The starting design is a nanobody (VHH) directed at a YhcH/YjgK/YiaL family protein from Alistipes. The structures are computed, and every change in binding described here is a prediction rather than a measurement.

Target sequence, possibly a single domain: MRFVLLLLLSLTIYSCNNNNISAAYWSEDKLNDWYTKSDWQHKFKAIPSSVTDKREFAIQVQKNPKSWQQALDFLCNNNLRTLAEGTYKITCDGNTFAIVSNYETKDSACFEAHRKYIDLQYVISGREKIKITSLDDVHGIVQPYNDTNDIEFYQTASSWQEIYTDSTQLVFLFPNQVHLPGIKVKDGEYVKKVVIKIPYIQ

Starting nanobody: EVQLVESGGGLVQTGGSLRLSCTASGSLSSFFFMGWYRQVPGTQYELVAGISSDGDTNYEDSVKGRFTISRDNAKNTLYLQMNSLKPEDTGMYYCAGVKFGKTHFSWGQGTQVTVSS

Backbone model:
Amino acid sequence: MRFVLLLLLSLTIYSCNNNNISAAYWSEDKLNDWYTKSDWQHKFKAIPSSVTDKREFAIQVQKNPKSWQQALDFLCNNNLRTLAEGTYKITCDGNTFAIVSNYETKDSACFEAHRKYIDLQYVISGREKIKITSLDDVHGIVQPYNDTNDIEFYQTASSWQEIYTDSTQLVFLFPNQVHLPGIKVKDGEYVKKVVIKIPYIQ
Amino acid sequence: EVQLVESGGGLVQTGGSLRLSCTASGSLSSFFFMGWYRQVPGTQYELVAGISSDGDTNYEDSVKGRFTISRDNAKNTLYLQMNSLKPEDTGMYYCAGVKFGKTHFSWGQGTQVTVSS
């Protein structure tokens, strides 16, 4: 008789008790409890920003826990400051991947939305502002949805939140969050940023 | 990193014309979106005209019918033909674009357009 070795990845505090019920139906109290206990609050030096859609976050983690864990591992297990610009596979199938870039921040660009992927944006060094709005508040399509880049560009927005980001924050942007990143805080500043693309599961 | 270089700005009288050019250090065909932005001093950048890799164009309302964006991949150049210029068109004009597989815009350094009365 041989014992089957069970590899228990113990997410000890929450995942066992809540995985049978979709996060779409959680009370606000249950959602907030899950959020504050999440590994994303504790295992990486940066934490989720104040504008995180907590419910979409919980739903997507439940639907694709392996990809989200591998995304967190990528952030924790690499020296991000020395990582070269380029594209990095995170999952073996390549459906979760990272883009590392350096650029000068500017006054504006275009509001953009994604359909296939969730953006996890982390400023490794430097700082930028991001405007965040909804699909209901954008007006005028200047670049129709491009399947290859998973992106649509808009002319204007009628309202938005603006947040400051640096190496202390993780910014999660789900398909319902239209955003304009890369906005300068001060002229001549550069940002090194990683953007992790995680499949959005309907 | 791709460099974008603008040219063709200058001083022109109301009703005049200018043609802006933007050359890329790499291939222009690597951009899925390109555009011309302008900044009037003390304001934010404004997308004046955009062109996709498929040739679809978009214009800000105040320049429709007066400005024409085009690109020539063989010459590796993006153009902005500006006709019937008005003093309100005065500003710094920037070439910008997004390459396939990138998440940020590439920007030129700008060319000044000044329209006198």
């Amino acid at each position: 008789m041989r014992f089957v070795l069970l590899l228990l990845l113990s997410l000890t505090i929450y995942s066992c008790n809540n995985n049978n019920i979709s996060a779409a139906y959680w009370s606000e109290d249950k959602l907030n409890d899950w959020y504050t206990k999440s590994d994303w609050q504790h295992k990486f030096k940066a934490i989720p920003s104040s504008v995180t859609d907590k419910r979409e976050f919980a739903i997507q983690v439940q639907k694709n826990p392996k990809s989200w864990q591998q995304a967190l591992d990528f952030l924790c297990n690499n020296n991000l400051r020395t990582l070269a610009e380029g594209t990095y596979k995170i999952t073996c199938d390549g459906n979760t991947f990272a883009i590392v870039s350096n650029y000068e921040t500017k006054d504006s660009a275009c509001f953009e939305a994604h359909r296939k992927y969730i953006d996890l944006q982390y400023v490794i060094s430097g700082r930028e502002k991001i405007k965040i709005t909804s699909l209901d508040d954008v007006h005028g399509i200047v670049q129709p949805y491009n399947d290859t880049n998973d992106i649509e560009f808009y002319q204007t927005a009628s309202s938005w939140q603006e947040i400051y980001t640096d190496s202390t924050q993780l910014v999660f942007l789900f398909p319902n969050q239209v955003h304009l990143p890369g906005i300068k805080v001060k002229d001549g500043e550069y940002v090194k940023k990683v953007v992790i693309k995680i499949p959005y599961i309907q | 990193e791709v460099q974008l270089v603008e040219s063709g700005g200058g001083l022109v009288q109301t009703g005049g014309s200018l043609r802006l050019s933007c050359t890329a250090s790499g291939s222009l065909s690597s951009f899925f979106f390109m555009g011309w932005y302008r900044q009037v001093p003390g304001t934010q950048y404004e997308l004046v005209a955009g062109i996709s890799s498929d040739g679809d164009t978009n214009y800000e309302d105040s320049v429709k019918g007066r400005f024409t964006i085009s690109r020539d991949n063989a010459k590796n150049t993006l153009y902005l033909q500006m006709n019937s210029l008005k003093p309100e068109d005065t500003g710094m004009y920037y070439c910008a674009g997004v390459k396939f597989g990138k998440t940020h815009f590439s920007w030129g350094q700008g060319t000044q357009v000044t329209v006198s009365s």

Residues are numbered sequentially along each chain, not by an antibody scheme. The nanobody meets the target with both its CDR loops and its framework. Its Phe32, Phe33, Val98 and Phe105 surround target Phe153, which lies on a strand. Framework residues Tyr37, Gln39, Tyr45 and Trp107 engage the target loop from Lys106 to Ala109, while binder Leu47 and Asn58 rest against target Val142. The CDR3 backbone hydrogen-bonds to target Asn149. Each trial edits the nanobody and is compared with the parent, the best design up to that point.

## Trial 1: position 52

The edit p.Ser52Tyr enlarges a CDR2 residue that only grazes target Gln143. It is predicted to weaken binding greatly. No reliable pose emerges, possibly because the ring has no room beside this target loop.

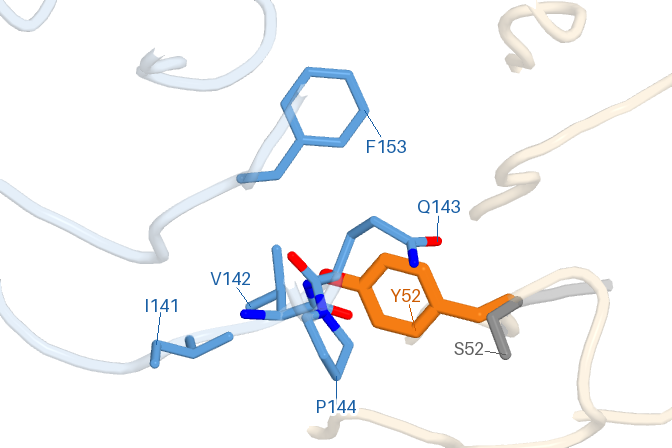
p.Ser52Tyr on the parent's pose near target Val142, Gln143 and Pro144, with the old side chain gray, the new one orange and target residues blue. Only one of the repeated predictions is pictured each time, with dashes for its possible hydrogen bonds; only those that persist from model to model count as bonds in the text.

## Trial 2: positions 98 and 105

In CDR3, p.Val98Ile and p.Phe105Tyr alter two neighbors of target Phe153, the second of which also rests on target Ala109 and Cys110. Computed binding drops sharply, and the variant cannot be placed with confidence. Either the extra carbon or the added hydroxyl could disturb this nonpolar cluster.

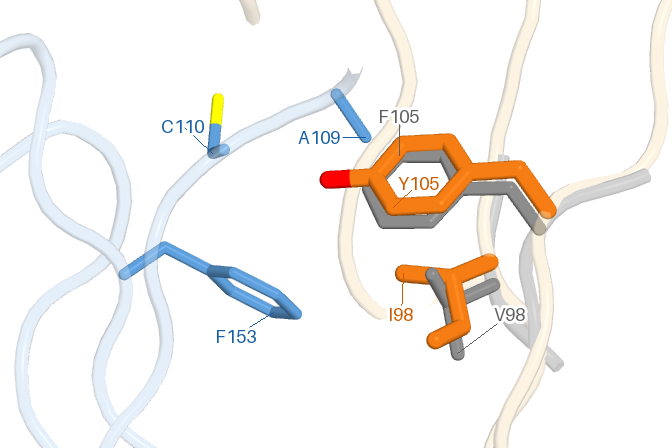
p.Val98Ile and p.Phe105Tyr beside target Ala109, Cys110 and Phe153.

## Trial 3: positions 100 and 105

Here p.Phe100Tyr changes a CDR3 ring that brushes target Asn146, Thr148 and Asn149, while p.Phe105Leu removes the ring lying on target Ala109, Cys110 and Phe153. The result is a large predicted loss, with an uncertain pose. Leucine may fill the site less well, but the two edits cannot be separated.

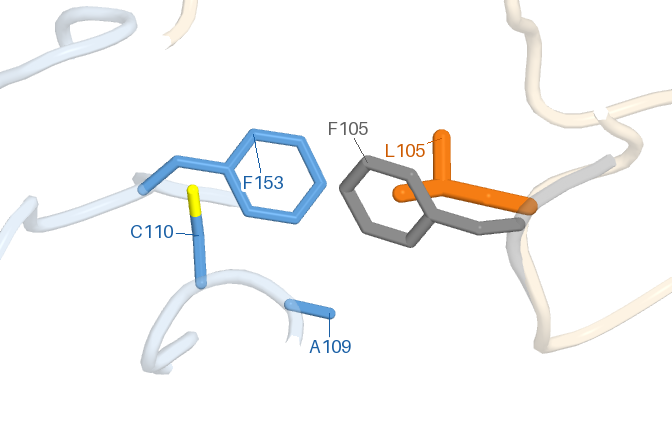
p.Phe105Leu beside target Ala109, Cys110 and Phe153.

## Trial 4: position 104

His104 in CDR3 lies against target Tyr103, and p.His104Leu makes it aliphatic. The variant is a much poorer predicted binder and has no dependable pose. A greasy side chain apparently does not substitute for the flat, polar imidazole.

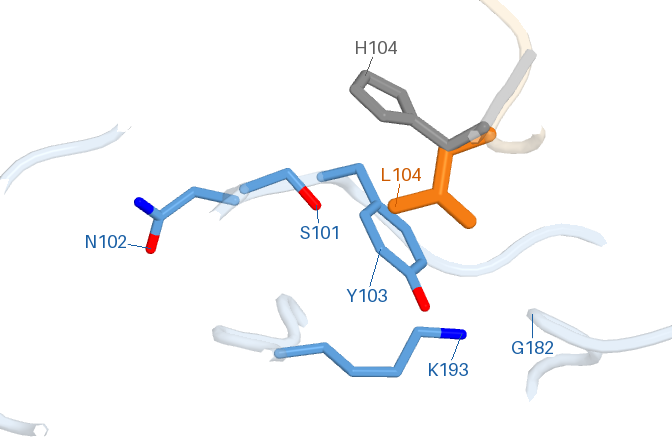
p.His104Leu on the parent's pose near target Ser101, Asn102 and Tyr103.

## Trial 5: position 104

With p.His104Gln, the residue facing target Tyr103 stays polar but loses its ring. Computed binding falls steeply, again without a trustworthy pose. Together with leucine, this suggests that the ring itself matters against the tyrosine.

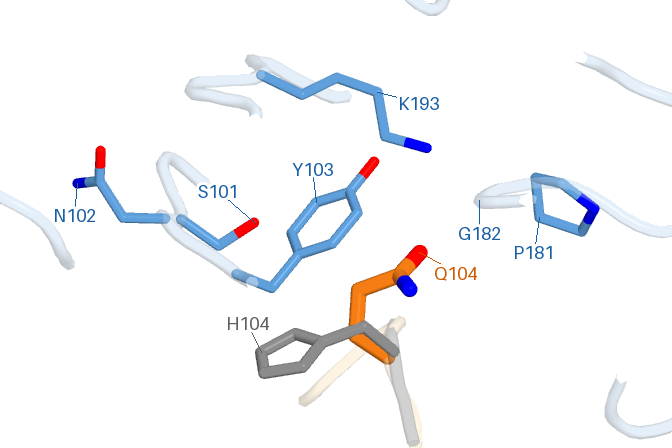
p.His104Gln near target Ser101, Asn102, Tyr103 and Lys193.

## Trial 6: position 32

Phe32 in CDR1 touches target Gln143, Asn146, Asn149, Ile151 and Phe153, and p.Phe32Asn swaps it for a small amide. A large predicted loss follows, and no convincing complex forms. Despite the polar neighbors, the site probably needs a broad nonpolar face to cover Ile151 and Phe153.

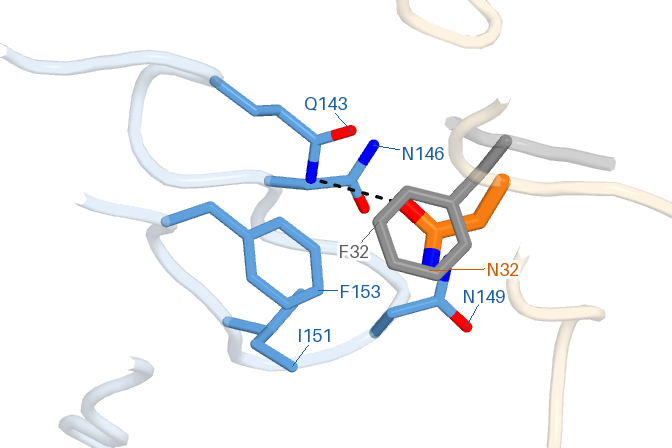
p.Phe32Asn among target Gln143, Asn146, Asn149, Ile151 and Phe153.

## Trial 7: position 105

The edit p.Phe105Gln puts an amide in place of the ring on target Ala109, Cys110 and Phe153. It is predicted to weaken binding, and the pose becomes uncertain. Made alone, it shows that position 105 matters, most likely through nonpolar packing.

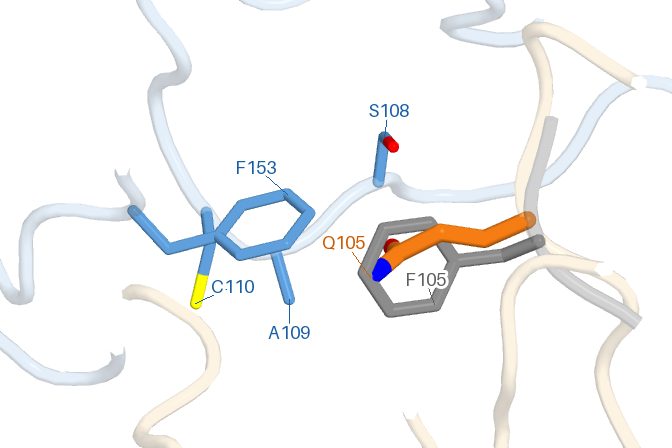
p.Phe105Gln beside target Ala109, Cys110 and Phe153.

## Trial 8: position 100

In p.Phe100Ser, a small polar residue replaces the ring that skims target Asn146, Thr148 and Asn149. Computed binding goes up, and the variant becomes the parent. Ser100 makes only slight contact with Asn149, so new contacts do not explain the gain. A bulky hydrophobe may simply have been ill suited to this polar edge.

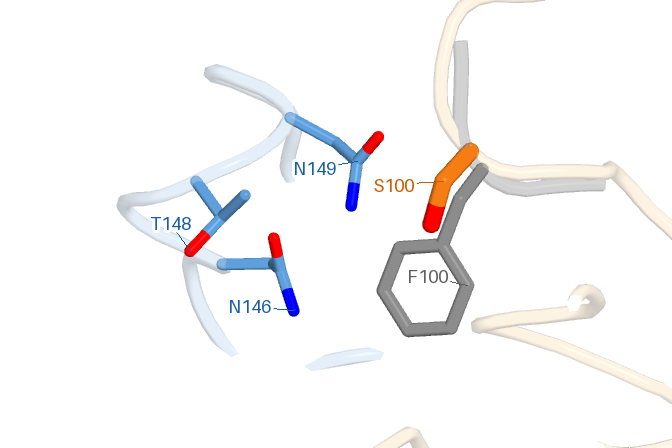
p.Phe100Ser near target Asn146, Thr148 and Asn149.

## Trial 9: position 33

The edit p.Phe33Glu brings a charge to CDR1, where the ring packs against target Val142, Gln143 and Phe153. This is a far poorer predicted binder, with no settled pose. Losing the ring and placing a carboxylate against nonpolar side chains are both likely costs.

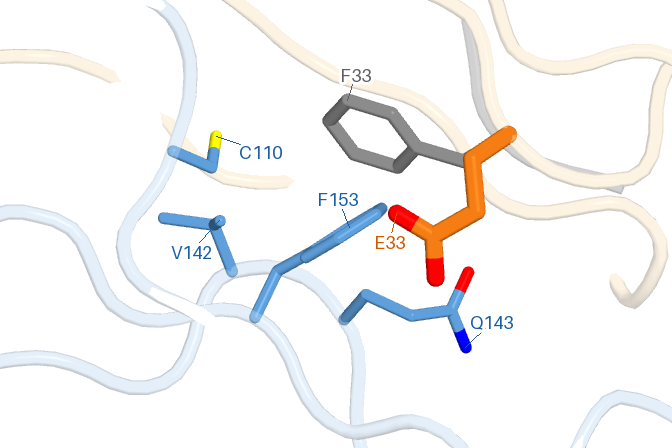
p.Phe33Glu on the parent's pose near target Cys110, Val142, Gln143 and Phe153.

## Trial 10: positions 58 and 105

This trial combines p.Asn58Thr, at a CDR2 contact with target Val142, and p.Phe105Trp, at the ring on target Ala109, Cys110 and Phe153. Computed binding goes down. Thr58 packs against Val142 and hydrogen-bonds to its backbone, and Trp105 keeps the same partners, but binder Tyr37 loses its hydrogen bond to the Ala109 backbone. The larger indole may nudge the framework out of position.

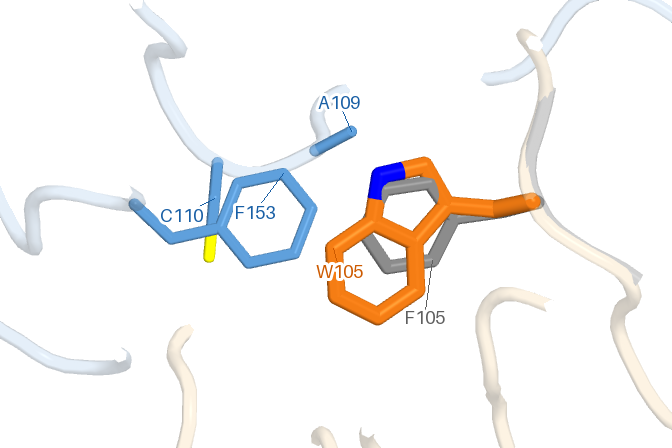
p.Phe105Trp beside target Ala109, Cys110 and Phe153.

## Trial 11: positions 58 and 99

Now p.Asn58Thr, facing target Val142, is paired with p.Lys99Arg at a CDR3 residue that has no persistent target contact in the parent. The pair gives a large predicted gain, and both edits are carried forward. Thr58 stays on Val142, Arg99 finds no lasting partner, and binder Trp107 picks up contact with target Ser108. These small changes do not explain the size of the gain, and neither edit can be credited alone. The result does point to Trp105 as the likelier liability in trial 10.

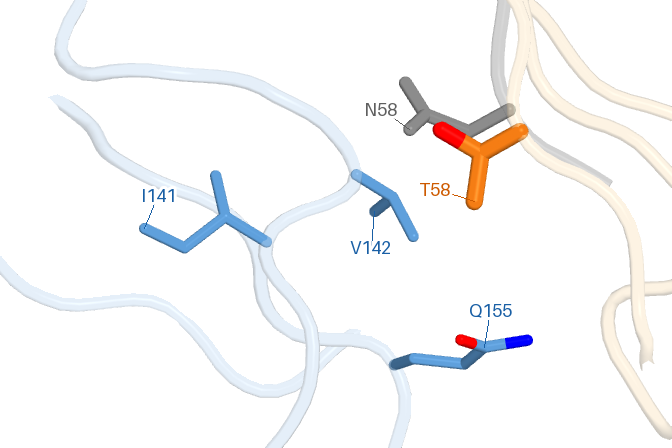
p.Asn58Thr near target Ile141, Val142 and Gln155.

## Trial 12: positions 59 and 105

The edits are p.Tyr59Met, at a CDR2 residue in marginal contact with target Gln155, and p.Phe105Ser, at the ring on target Ala109, Cys110 and Phe153. Together they are predicted to weaken binding severely. Neither new residue holds a contact. Binder Thr58 gains a hydrogen bond to the target Val142 backbone, but binder Tyr37 lets go of Ala109 and binder Phe33 of Cys110. A gap left at position 105 is a plausible cause, although Met59 may contribute.

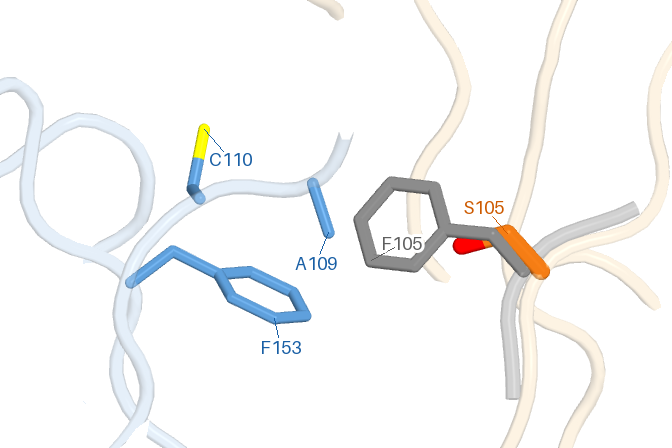
p.Phe105Ser beside target Ala109, Cys110 and Phe153.

## Trial 13: positions 32 and 58

Here p.Phe32Tyr adds a hydroxyl to the ring touching target Gln143, Asn149, Ile151 and Phe153, and p.Thr58Ile alters the contact with target Val142. The predicted loss is large. Ile58 remains on Val142, but Tyr32 keeps only Asn149 and Ile151. Binder Tyr37 gains contact with target Cys110 while losing its hydrogen bond to target Ala109, and other contacts shift too. The hydroxyl may push the ring off Phe153, though Ile58 could share the blame.

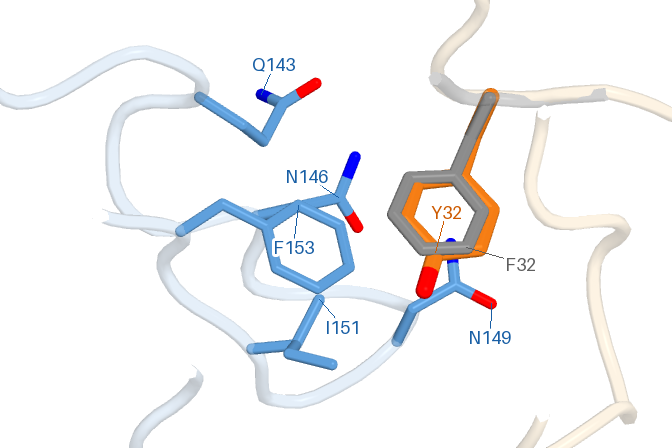
p.Phe32Tyr among target Gln143, Asn146, Asn149, Ile151 and Phe153.

## Trial 14: position 33

In the parent, Phe33 touches target Cys110, Val142, Gln143 and Phe153, and p.Phe33Ser removes most of its bulk. Computed binding declines sharply, and no credible pose remains. Since neutral serine fares as glutamate did, the missing ring is probably enough to explain both losses.

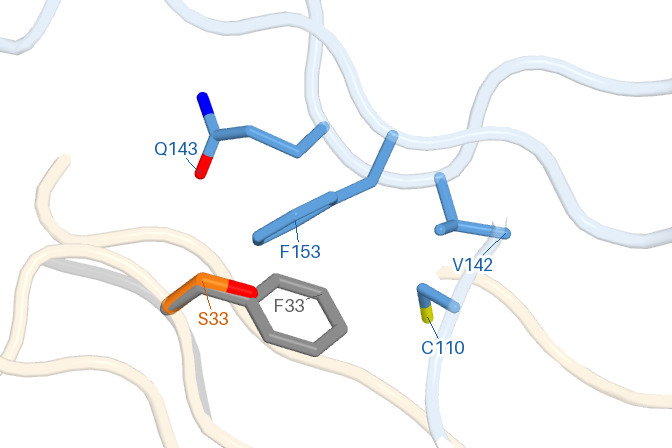
p.Phe33Ser on the parent's pose near target Cys110, Val142, Gln143 and Phe153.

## Trial 15: positions 52 and 98

The edits p.Ser52Leu and p.Val98Tyr enlarge residues that pack against target Gln143 and Phe153, respectively. The variant is a much poorer predicted binder, and its placement is unresolved. Crowding at position 52 would agree with trial 1, but a rigid ring at position 98 may also fit badly.

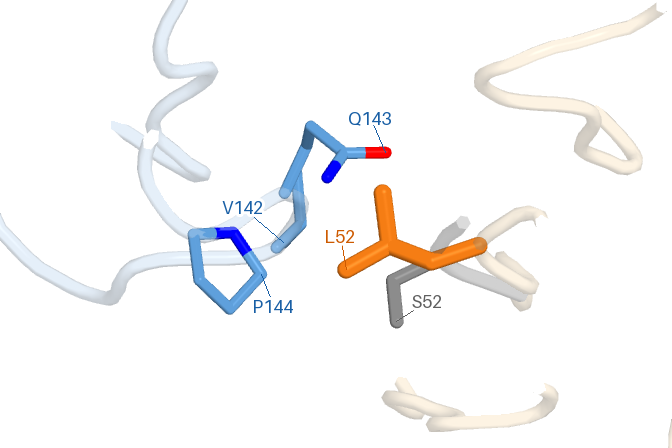
p.Ser52Leu on the parent's pose near target Val142, Gln143 and Pro144.

## Trial 16: positions 32 and 58

This time p.Thr58Ile, against target Val142, accompanies p.Phe32Leu, at the ring spanning target Gln143, Asn149, Ile151 and Phe153. They produce a large predicted loss. Leu32 touches target Gln143, Asn146 and Asn149 but misses both nonpolar partners, while Ile58 adds target Gln155. Binder Leu47 leaves Val142, and binder Ser53 loses a hydrogen bond to Asn146. As in trial 13, position 32 no longer reaches Phe153, but both variants carry Ile58, so the cause stays ambiguous.

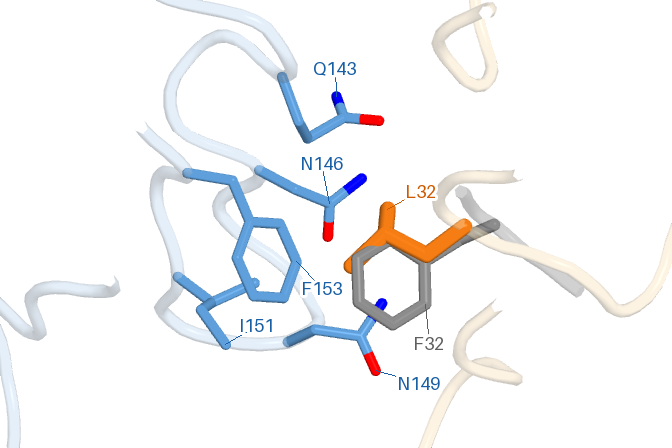
p.Phe32Leu among target Gln143, Asn146, Asn149, Ile151 and Phe153.

## Trial 17: position 98

The edit p.Val98Arg places a long, positive side chain where valine packs against target Phe153. It is predicted to strengthen binding and is kept. Arg98 retains that packing and forms a salt bridge with target Glu112. Binder Thr103 gains contact with target Ile99, while the backbone of binder Gly101 loses its hydrogen bond to target Asn149. Arginine probably suits the site because its flexible stem can lie along the ring while its tip reaches the acid.

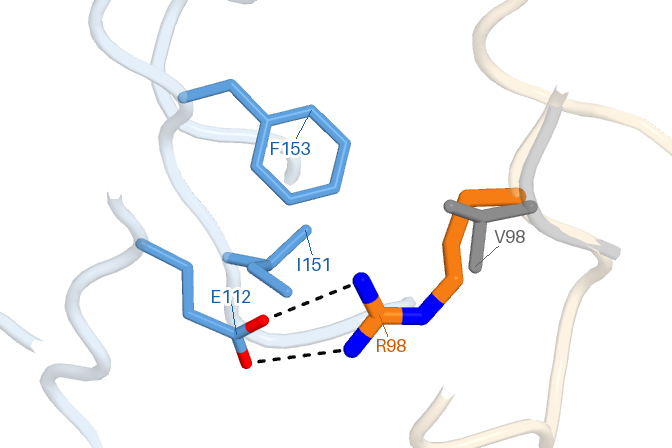
p.Val98Arg with target Glu112, Ile151 and Phe153.

## Trial 18: position 98

With p.Arg98Gln, a shorter, neutral residue replaces the one contacting target Glu112 and Phe153. Computed binding falls a long way. The nanobody adopts a different pose, in which Gln98 hydrogen-bonds to target Trp34 and Ser38. Glutamine plausibly offers neither the charge pairing of arginine nor the compact nonpolar packing of valine.

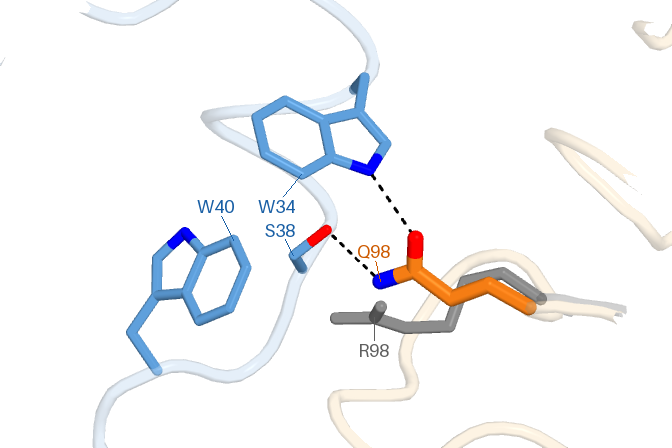
p.Arg98Gln near target Trp34, Ser38 and Trp40, with the parent laid onto the variant's pose.

## The resulting design

The best design is that of trial 17, carrying p.Asn58Thr, p.Val98Arg, p.Lys99Arg and p.Phe100Ser. It is a far better predicted binder than the start, and its interface is modelled with confidence.

Final nanobody: EVQLVESGGGLVQTGGSLRLSCTASGSLSSFFFMGWYRQVPGTQYELVAGISSDGDTTYEDSVKGRFTISRDNAKNTLYLQMNSLKPEDTGMYYCAGRRSGKTHFSWGQGTQVTVSS

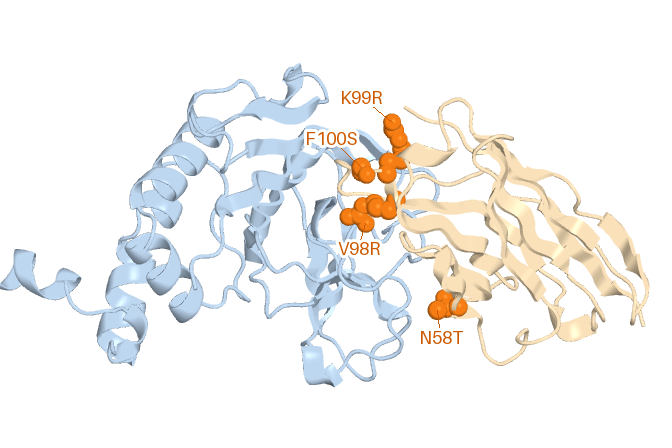
The whole final complex, with the target pale blue, the nanobody pale orange and the side chains that differ from the start as orange spheres.

## What the target wants

The predictions favor phenylalanine at binder positions 32, 33 and 105, enclosing target Phe153 and its nonpolar neighbors, and histidine at position 104 against target Tyr103. At position 98 they favor arginine, which combines packing on Phe153 with a salt bridge to target Glu112.

Small polar residues suit the binder's periphery: Ser52 beside target Gln143, and Ser100, which hydrogen-bonds to target Asn149 in the final model. Binder Thr58 and Arg99 are supported only as a pair. The framework contacts also appear worth preserving, particularly the hydrogen bond from binder Tyr37 to the target Ala109 backbone, whose disappearance accompanies several predicted losses. Binder Glu1 sits near the like charge of target Glu85, with untested effect.

The clearest things to avoid in the binder are polar replacements for the three central phenylalanines, loss of the ring at position 104, bulk at position 52 and glutamine at position 98. Other hydrophobic residues at positions 32 and 105, and isoleucine at 58, also look unfavorable, although they appear only in paired edits.